The target was the N-terminal domain-containing protein of a PadR transcription regulator from Actinomycetes, and the sequence used may cover only one domain. Its binding site combined a largely hydrophobic stretch of helix with neighbouring loops and several basic side chains.

Target sequence: MSIRNGLLALLAERPMYGYQLRAEFESRTGSTWPLNIGQVYTTLRRLERDGLVEGDEDPGPQAPAGGEGRGIVYRLTAAGHAAARNWWTKPVSRRTAGRDELAIKLALAVTEARR

Starting binder, a 71-residue minibinder with three helices: PDEDDDDDDEVVRIFVRIIRKLKKKGVDLDERLRRLKEAVRENPGEFSPDKKRIVRIFKRAMRIYDEENRQ

Computed backbone of the complex, before any changes:
Amino acid sequence: MSIRNGLLALLAERPMYGYQLRAEFESRTGSTWPLNIGQVYTTLRRLERDGLVEGDEDPGPQAPAGGEGRGIVYRLTAAGHAAARNWWTKPVSRRTAGRDELAIKLALAVTEARR
Amino acid sequence: PDEDDDDDDEVVRIFVRIIRKLKKKGVDLDERLRRLKEAVRENPGEFSPDKKRIVRIFKRAMRIYDEENRQ
């Protein structure tokens, strides 16, 4: 699913709280695919289970108030970085399902500050 | 290779909407196109199988956006 790979690509740029990750995804894609915070945390749990993402306790002024992921900064593991690099090099399917993935890939590439 | 452009029409339409919103946020899309082209050239593995496709889609979307906003 394109959301999973999009979040991996964003975390490859820097670690983030879950609420920052949601905001960054929506900002960089122009809110074309609305993403609620519950979807973000569900995806992060799956990525953690798969060994691609880890969370570190980091309570600070930007930490979210209450709820899942409070004070947790998410980052890629070594396997997560490899998965993100693989996503960038992998051809996108030319079927209808690949259209969203290509558009997300383009949006993140275009808005990457370091490029 | 050029046949890929015809399959991308829906993606181009999606990206015109994204461009419109990025422009409202003050993003300099001409600069971003230049940076994307450089990144594709300098990091051949990062975008390799889709790099020409991505650049073509961006250019097509920019042309459509510019034509919509020409006064």

All structures and outcomes described here were predicted by computation, and none was checked by experiment.

At the start, binder helices 1 and 3 covered the target's Leu102, Ala103, Leu106, Ala107 and Val110. Helix 1 also reached target Trp33, while helix 3 met the target loop from Pro91 to Arg94.

The sequence containing arginine in place of Ala39 and isoleucine in place of Phe47 was predicted to bind with about the same tightness as the start. Ala39, in helix 2, had rested against target Arg115, whereas the arginine found no lasting partner. Loop position 47 made no steady contact either way. Neither mutation was kept.

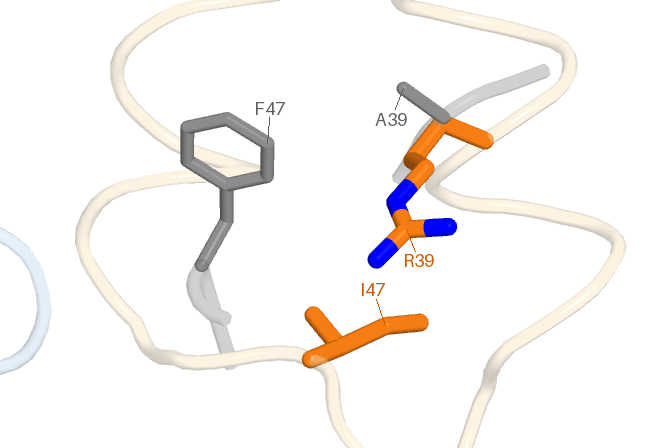
Arginine in place of Ala39 and isoleucine in place of Phe47, with old side chains gray and new ones orange; target residues, elsewhere blue, are too distant to appear. In every panel, a dashed line is a polar contact in that particular model; a bond that most other predictions lack is treated as absent in the text.

Lysine in place of Glu10 and methionine in place of Arg53 compromised predicted affinity and were discarded. Glu10 had lain against target Arg99, and Arg53 had hydrogen-bonded to the backbone of target Val92. Methionine cannot donate that bond, and lysine might repel the arginine, but the new binder could not be placed reliably, so these explanations remained tentative.

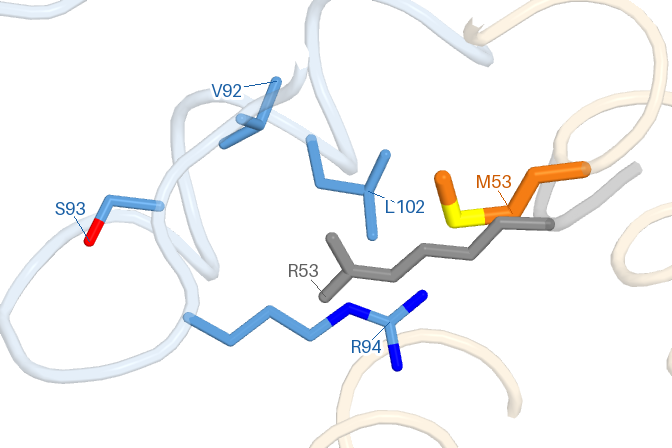
Methionine in place of Arg53, with target Val92, Ser93, Arg94 and Leu102.

With serine in place of Asp7 and methionine in place of Phe47, the modelled complex seemed about as tightly bound. Serine, like the aspartate, only grazed target Arg94. Met47 reached target Trp88, while binder Arg35 lost a hydrogen bond to the target backbone. The starting sequence remained the best design so far.

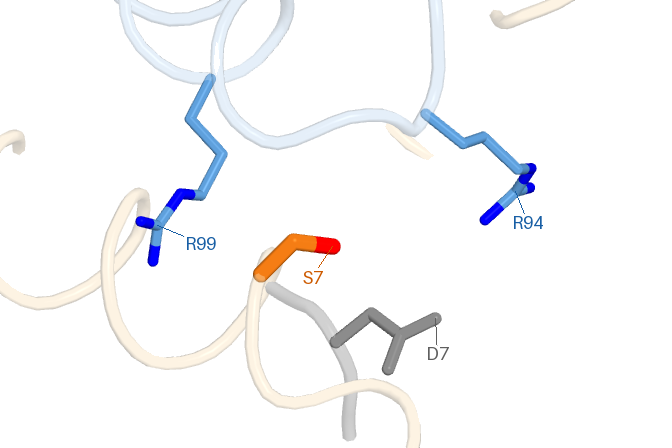
Serine in place of Asp7, with target Arg94 and Arg99.

Bearing histidine in place of Asp50 and glutamine in place of Ile54, both in helix 3, the binder was predicted to bind far more strongly. His50 stayed against target Pro91 but gave up the aspartate's salt bridge to target Lys105 and hydrogen bond to target Val92. Of the isoleucine's target partners, Leu102, Lys105 and Leu106, Gln54 kept only the last. Elsewhere, binder Ile14 gained target Ala103 and binder Leu29 gained target Val110. The local losses did not explain the improvement, although the binder may have settled better as a whole. Both mutations were carried forward, their separate effects unknown.

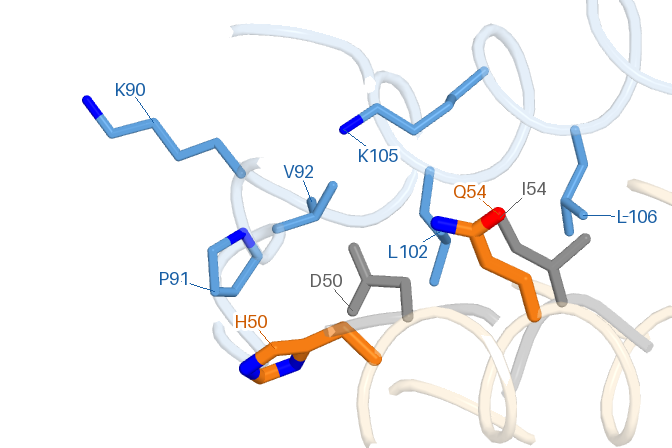
Histidine in place of Asp50 and glutamine in place of Ile54, with target Pro91, Val92, Leu102, Lys105 and Leu106.

Placing methionine at Phe15 and arginine at Ala39 in this new binder lowered its predicted affinity. The Phe15 ring in helix 1 had spanned target Leu106, Ala107 and Val110, while methionine touched Ala103 and Leu106. Arg39 hydrogen-bonded to the backbone of target Ala109, but binder Leu29 left target Val110. Neither mutation could be blamed alone, and both were dropped.

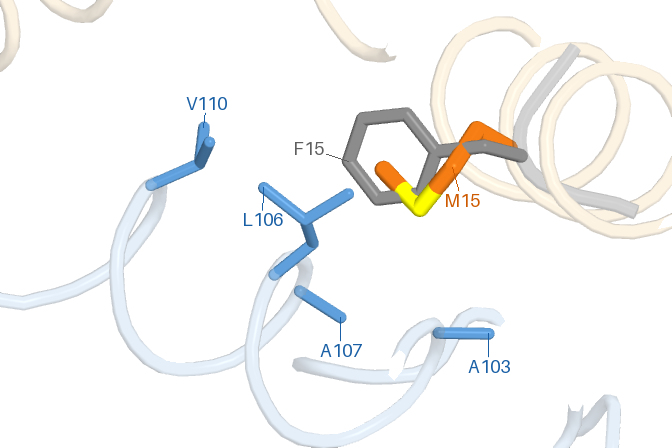
Methionine in place of Phe15, with target Ala103, Leu106, Ala107 and Val110.

The sequence containing phenylalanine in place of Asp7 and leucine in place of Phe58 bound more loosely in the prediction. In the best design so far, Asp7 formed a salt bridge with target Arg99 and a hydrogen bond to the backbone of target Arg95. Phenylalanine exchanged these for packing. Leu58, in helix 3, touched target Leu106 and Val110, but binder Phe15 lost that valine and binder Arg53 lost its hydrogen bond. The design was set aside.

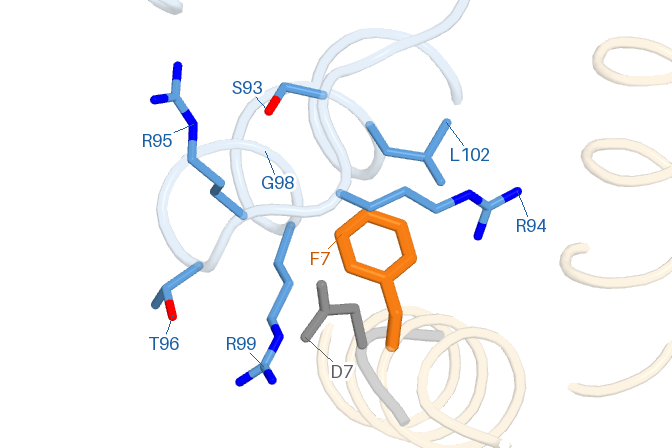
Phenylalanine in place of Asp7, with target Arg94, Arg95, Gly98, Arg99 and Leu102.

Arginine in place of Lys25 and leucine in place of Phe58 severely compromised computed affinity. Arg25 hydrogen-bonded to target Ser27, which the lysine had only brushed. Leu58 kept target Val110, yet binder Phe15 again lost it. Since this and the preceding rejected design shared Leu58, the larger aromatic ring may have helped support the interface.

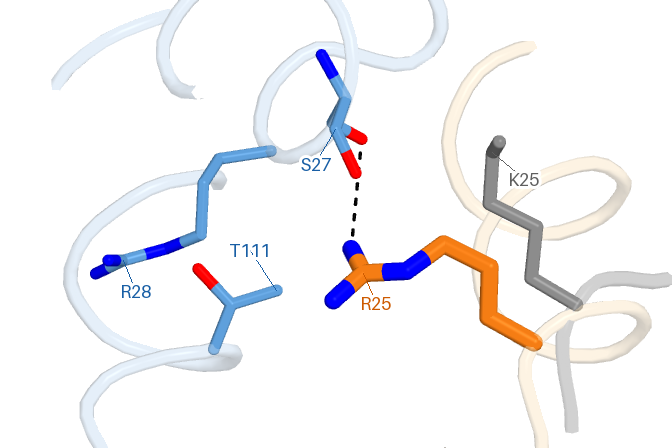
Arginine in place of Lys25, with target Ser27, Arg28 and Thr111.

With tyrosine in place of Leu22 and glutamine in place of Arg35, the modelled complex seemed far more loosely bound. Tyr22 kept the leucine's contact with target Thr111 and added a hydrogen bond to the backbone of target Arg28. Position 35 had no steady partner before or after. Binder Leu29 and Gln54 lost their hold on the target helix, perhaps because the bulky tyrosine shifted the binder. Neither mutation was kept.

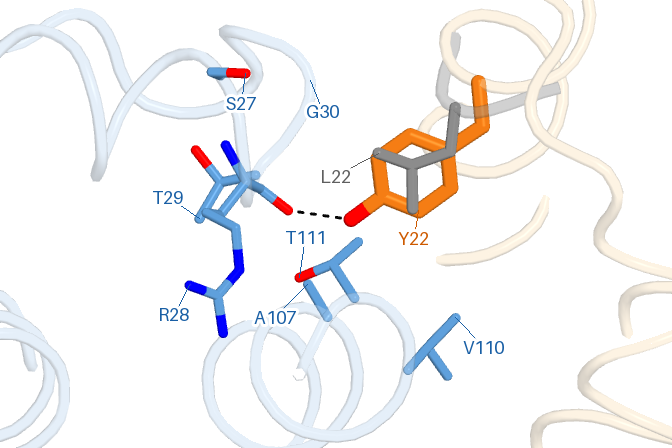
Tyrosine in place of Leu22, with target Arg28, Gly30 and Thr111.

Bearing leucine in place of Asp4 and methionine in place of Leu29, the binder was predicted to bind less strongly. Leu4 lost the aspartate's contact with target Arg94, while Met29 still met target Val110 from helix 2. Removing an acid beside a basic loop may have contributed, and the pair was abandoned.

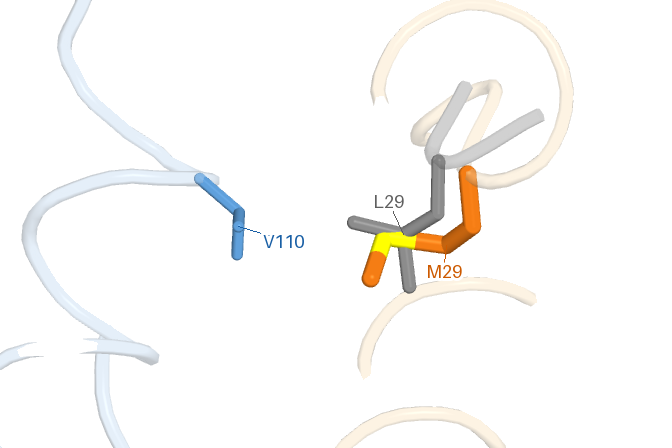
Methionine in place of Leu29, with target Val110.

Introducing proline in place of Asp7 and leucine in place of Lys21 lowered the expected affinity. Position 21 touched target Gly30 with either side chain, but proline lost all the aspartate's contacts with target Arg94, Arg95 and Arg99. Lacking a backbone amide hydrogen, it may also have disturbed helix 1. The best design so far stood.

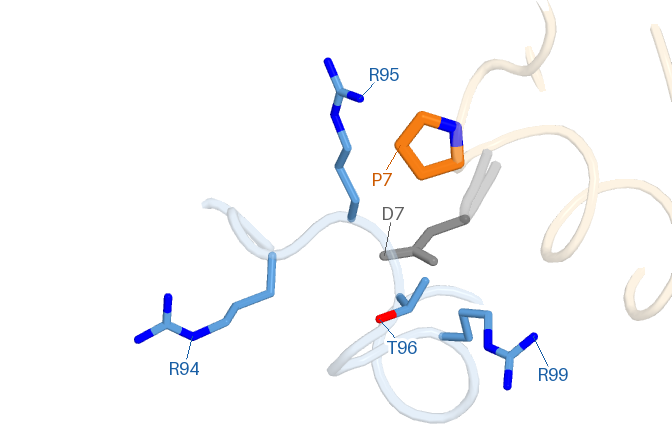
Proline in place of Asp7, with target Arg94, Arg95, Thr96 and Arg99.

The sequence containing phenylalanine in place of Asp7 and arginine in place of Glu38 was computed to bind about as tightly, and was not adopted. Phe7 lay against target Arg94, Gly98 and Arg99, while position 38 stayed off the interface. The aspartate's salt bridge thus appeared replaceable, which cast further suspicion on Leu58 in the earlier Phe7 design.

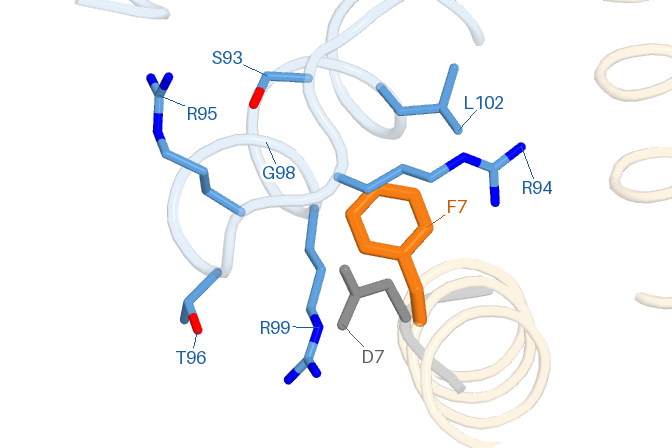
Phenylalanine in place of Asp7, with target Arg94, Gly98 and Arg99.

Histidine in place of Lys25 and glutamate in place of Asn69 boosted predicted affinity, and both were carried forward. Lys25 had only skimmed target Ser27, neither new residue touched the target steadily, and binder Asp7 lost its salt bridge. The contacts did not account for the gain, although a less positive binder might suit this arginine-rich site.

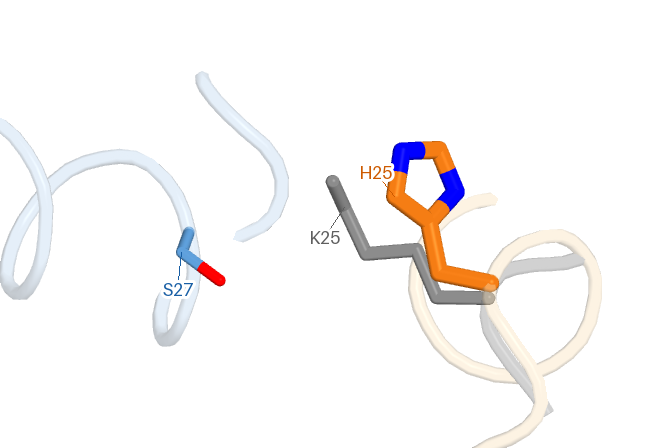
Histidine in place of Lys25, with target Ser27.

With leucine in place of both Phe15 and Ile57, the predicted complex seemed far more loosely bound. Leu57 preserved the contacts with target Leu102 and Leu106. Leu15, however, kept only target Leu106, losing Ala107 and Val110. Its shorter reach was a plausible cause, though altered branching at position 57 could also have mattered. Both mutations were discarded.

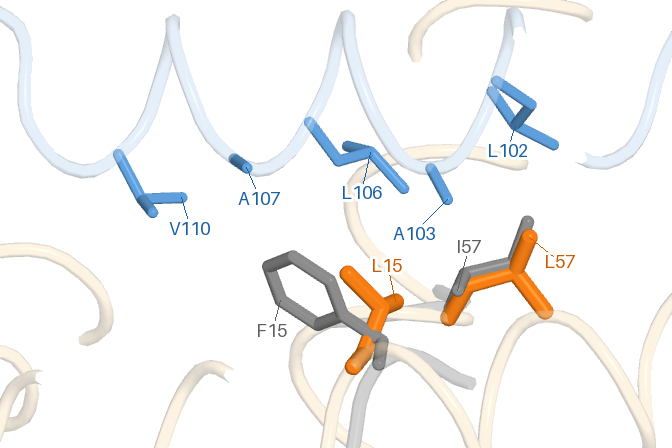
Leucine in place of Phe15 and Ile57, with target Leu102, Leu106, Ala107 and Val110.

Bearing arginine in place of Ala39 and leucine in place of Phe58, the binder was expected to bind far less strongly. Position 39 made no lasting contact. Leu58 still touched target Val110, but binder Phe15 once more slipped off it. This rejected design strengthened the inference that position 58 needed its ring, even though leucine could reach the same partner.

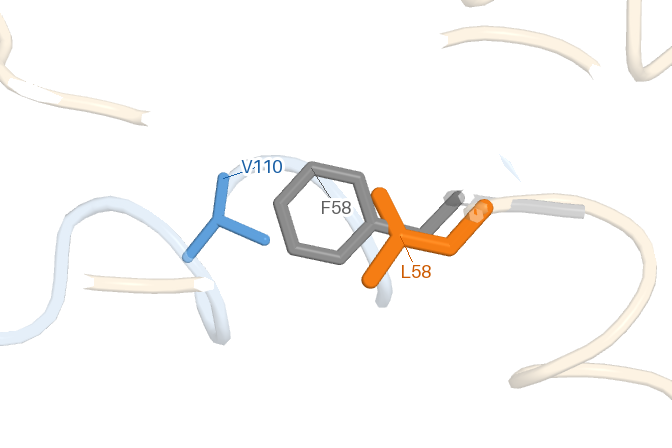
Leucine in place of Phe58, with target Val110.

Methionine in place of Phe15, together with arginine in place of Glu38, kept predicted affinity roughly unchanged. Methionine held target Leu106 and exchanged Ala107 and Val110 for Ala103, while Arg38 had no steady partner. Neither was retained, but a long, flexible side chain apparently could stand in for the ring. The earlier loss with Met15 may therefore have depended on Arg39 or on the surrounding sequence.

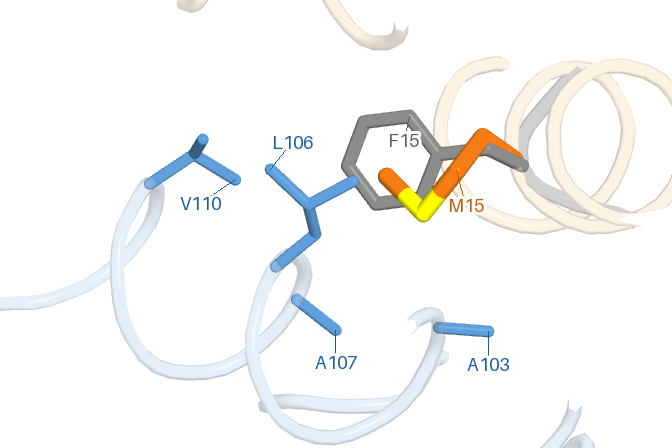
Methionine in place of Phe15, with target Ala103, Leu106, Ala107 and Val110.

The sequence containing leucine in place of Asp7 and valine in place of Ile18 was predicted to bind more tightly. Asp7 by then made only glancing contacts, whereas leucine nestled against target Val92, Ser93, Arg94 and Arg99, probably using the hydrocarbon stems of the arginines. Binder Glu10 gained a salt bridge to target Arg94. The smaller Val18 kept target Thr32 and Trp33 but released Ala107. Both mutations were adopted, and they shared the credit.

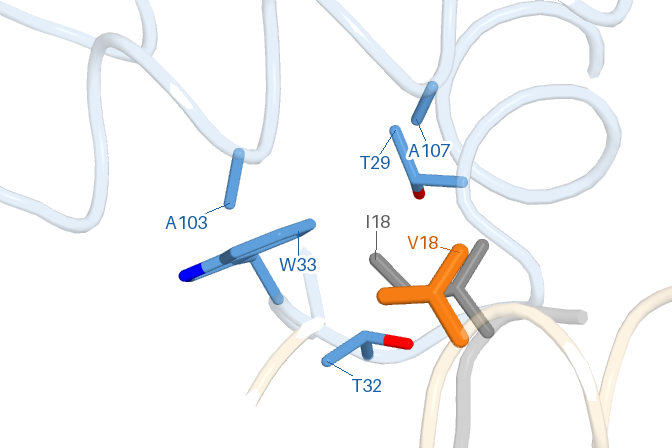
Valine in place of Ile18, with target Thr32, Trp33 and Ala107.

Isoleucine in place of Phe15 and histidine in place of Arg53 greatly compromised modelled affinity, and were not kept. Ile15 touched target Ala103 and Leu106 rather than Leu106 and Ala107. The shorter His53 lost the hydrogen bond to target Val92, and binder Glu10 lost its salt bridge. Methionine had been tolerated with the same partners as Ile15, so either isoleucine's branched shape or the loss of arginine may have been responsible.

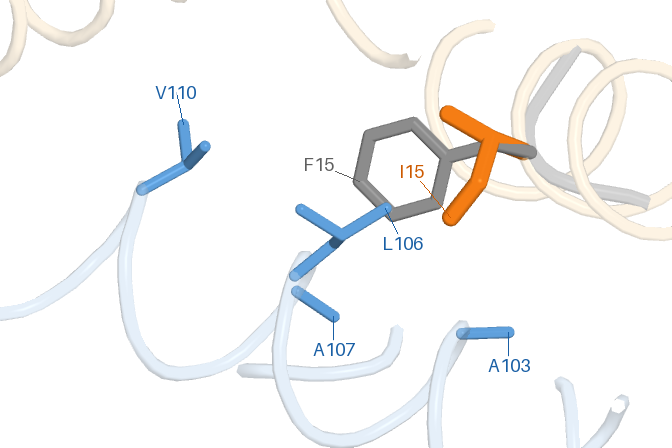
Isoleucine in place of Phe15, with target Ala103, Leu106, Ala107 and Val110.

The best design overall carried Leu7, Val18, His25, His50, Gln54 and Glu69. It was predicted to bind far more strongly than the start, with a confidently modelled interface.

Final sequence: PDEDDDLDDEVVRIFVRVIRKLKKHGVDLDERLRRLKEAVRENPGEFSPHKKRQVRIFKRAMRIYDEEERQ

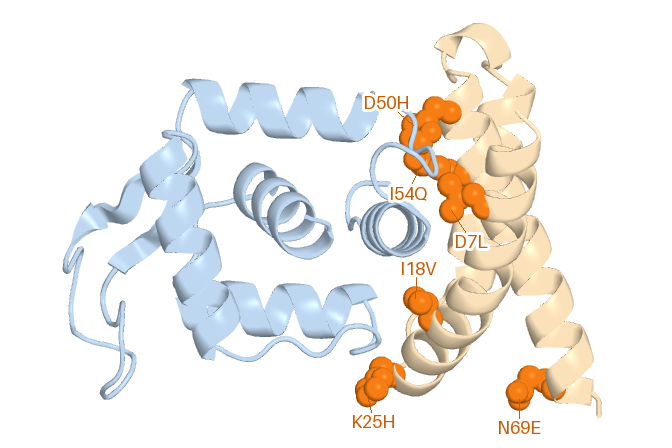
The final complex, with the target pale blue, the binder pale orange and the side chains that differ from the start as orange spheres.

The predictions favored a hydrophobic binder face over the target helix from Leu102 to Val110, supplied by Val11, Phe15, Leu29, Ile57 and Phe58, with binder Ile14 and Val18 against target Trp33. At the target's basic loop, they favored leucine at position 7 for packing, glutamate at 10 for a salt bridge and arginine at 53 for a backbone hydrogen bond. The gains came in pairs: His50 with Gln54, His25 with Glu69, and Leu7 with Val18.

The predictions disfavored designs with leucine at 58, branched aliphatic residues at 15, proline at 7, tyrosine at 22 or a replacement for Arg53, although each was tried alongside another mutation. New hydrogen bonds at the rim did not rescue predicted affinity in designs that lost central packing.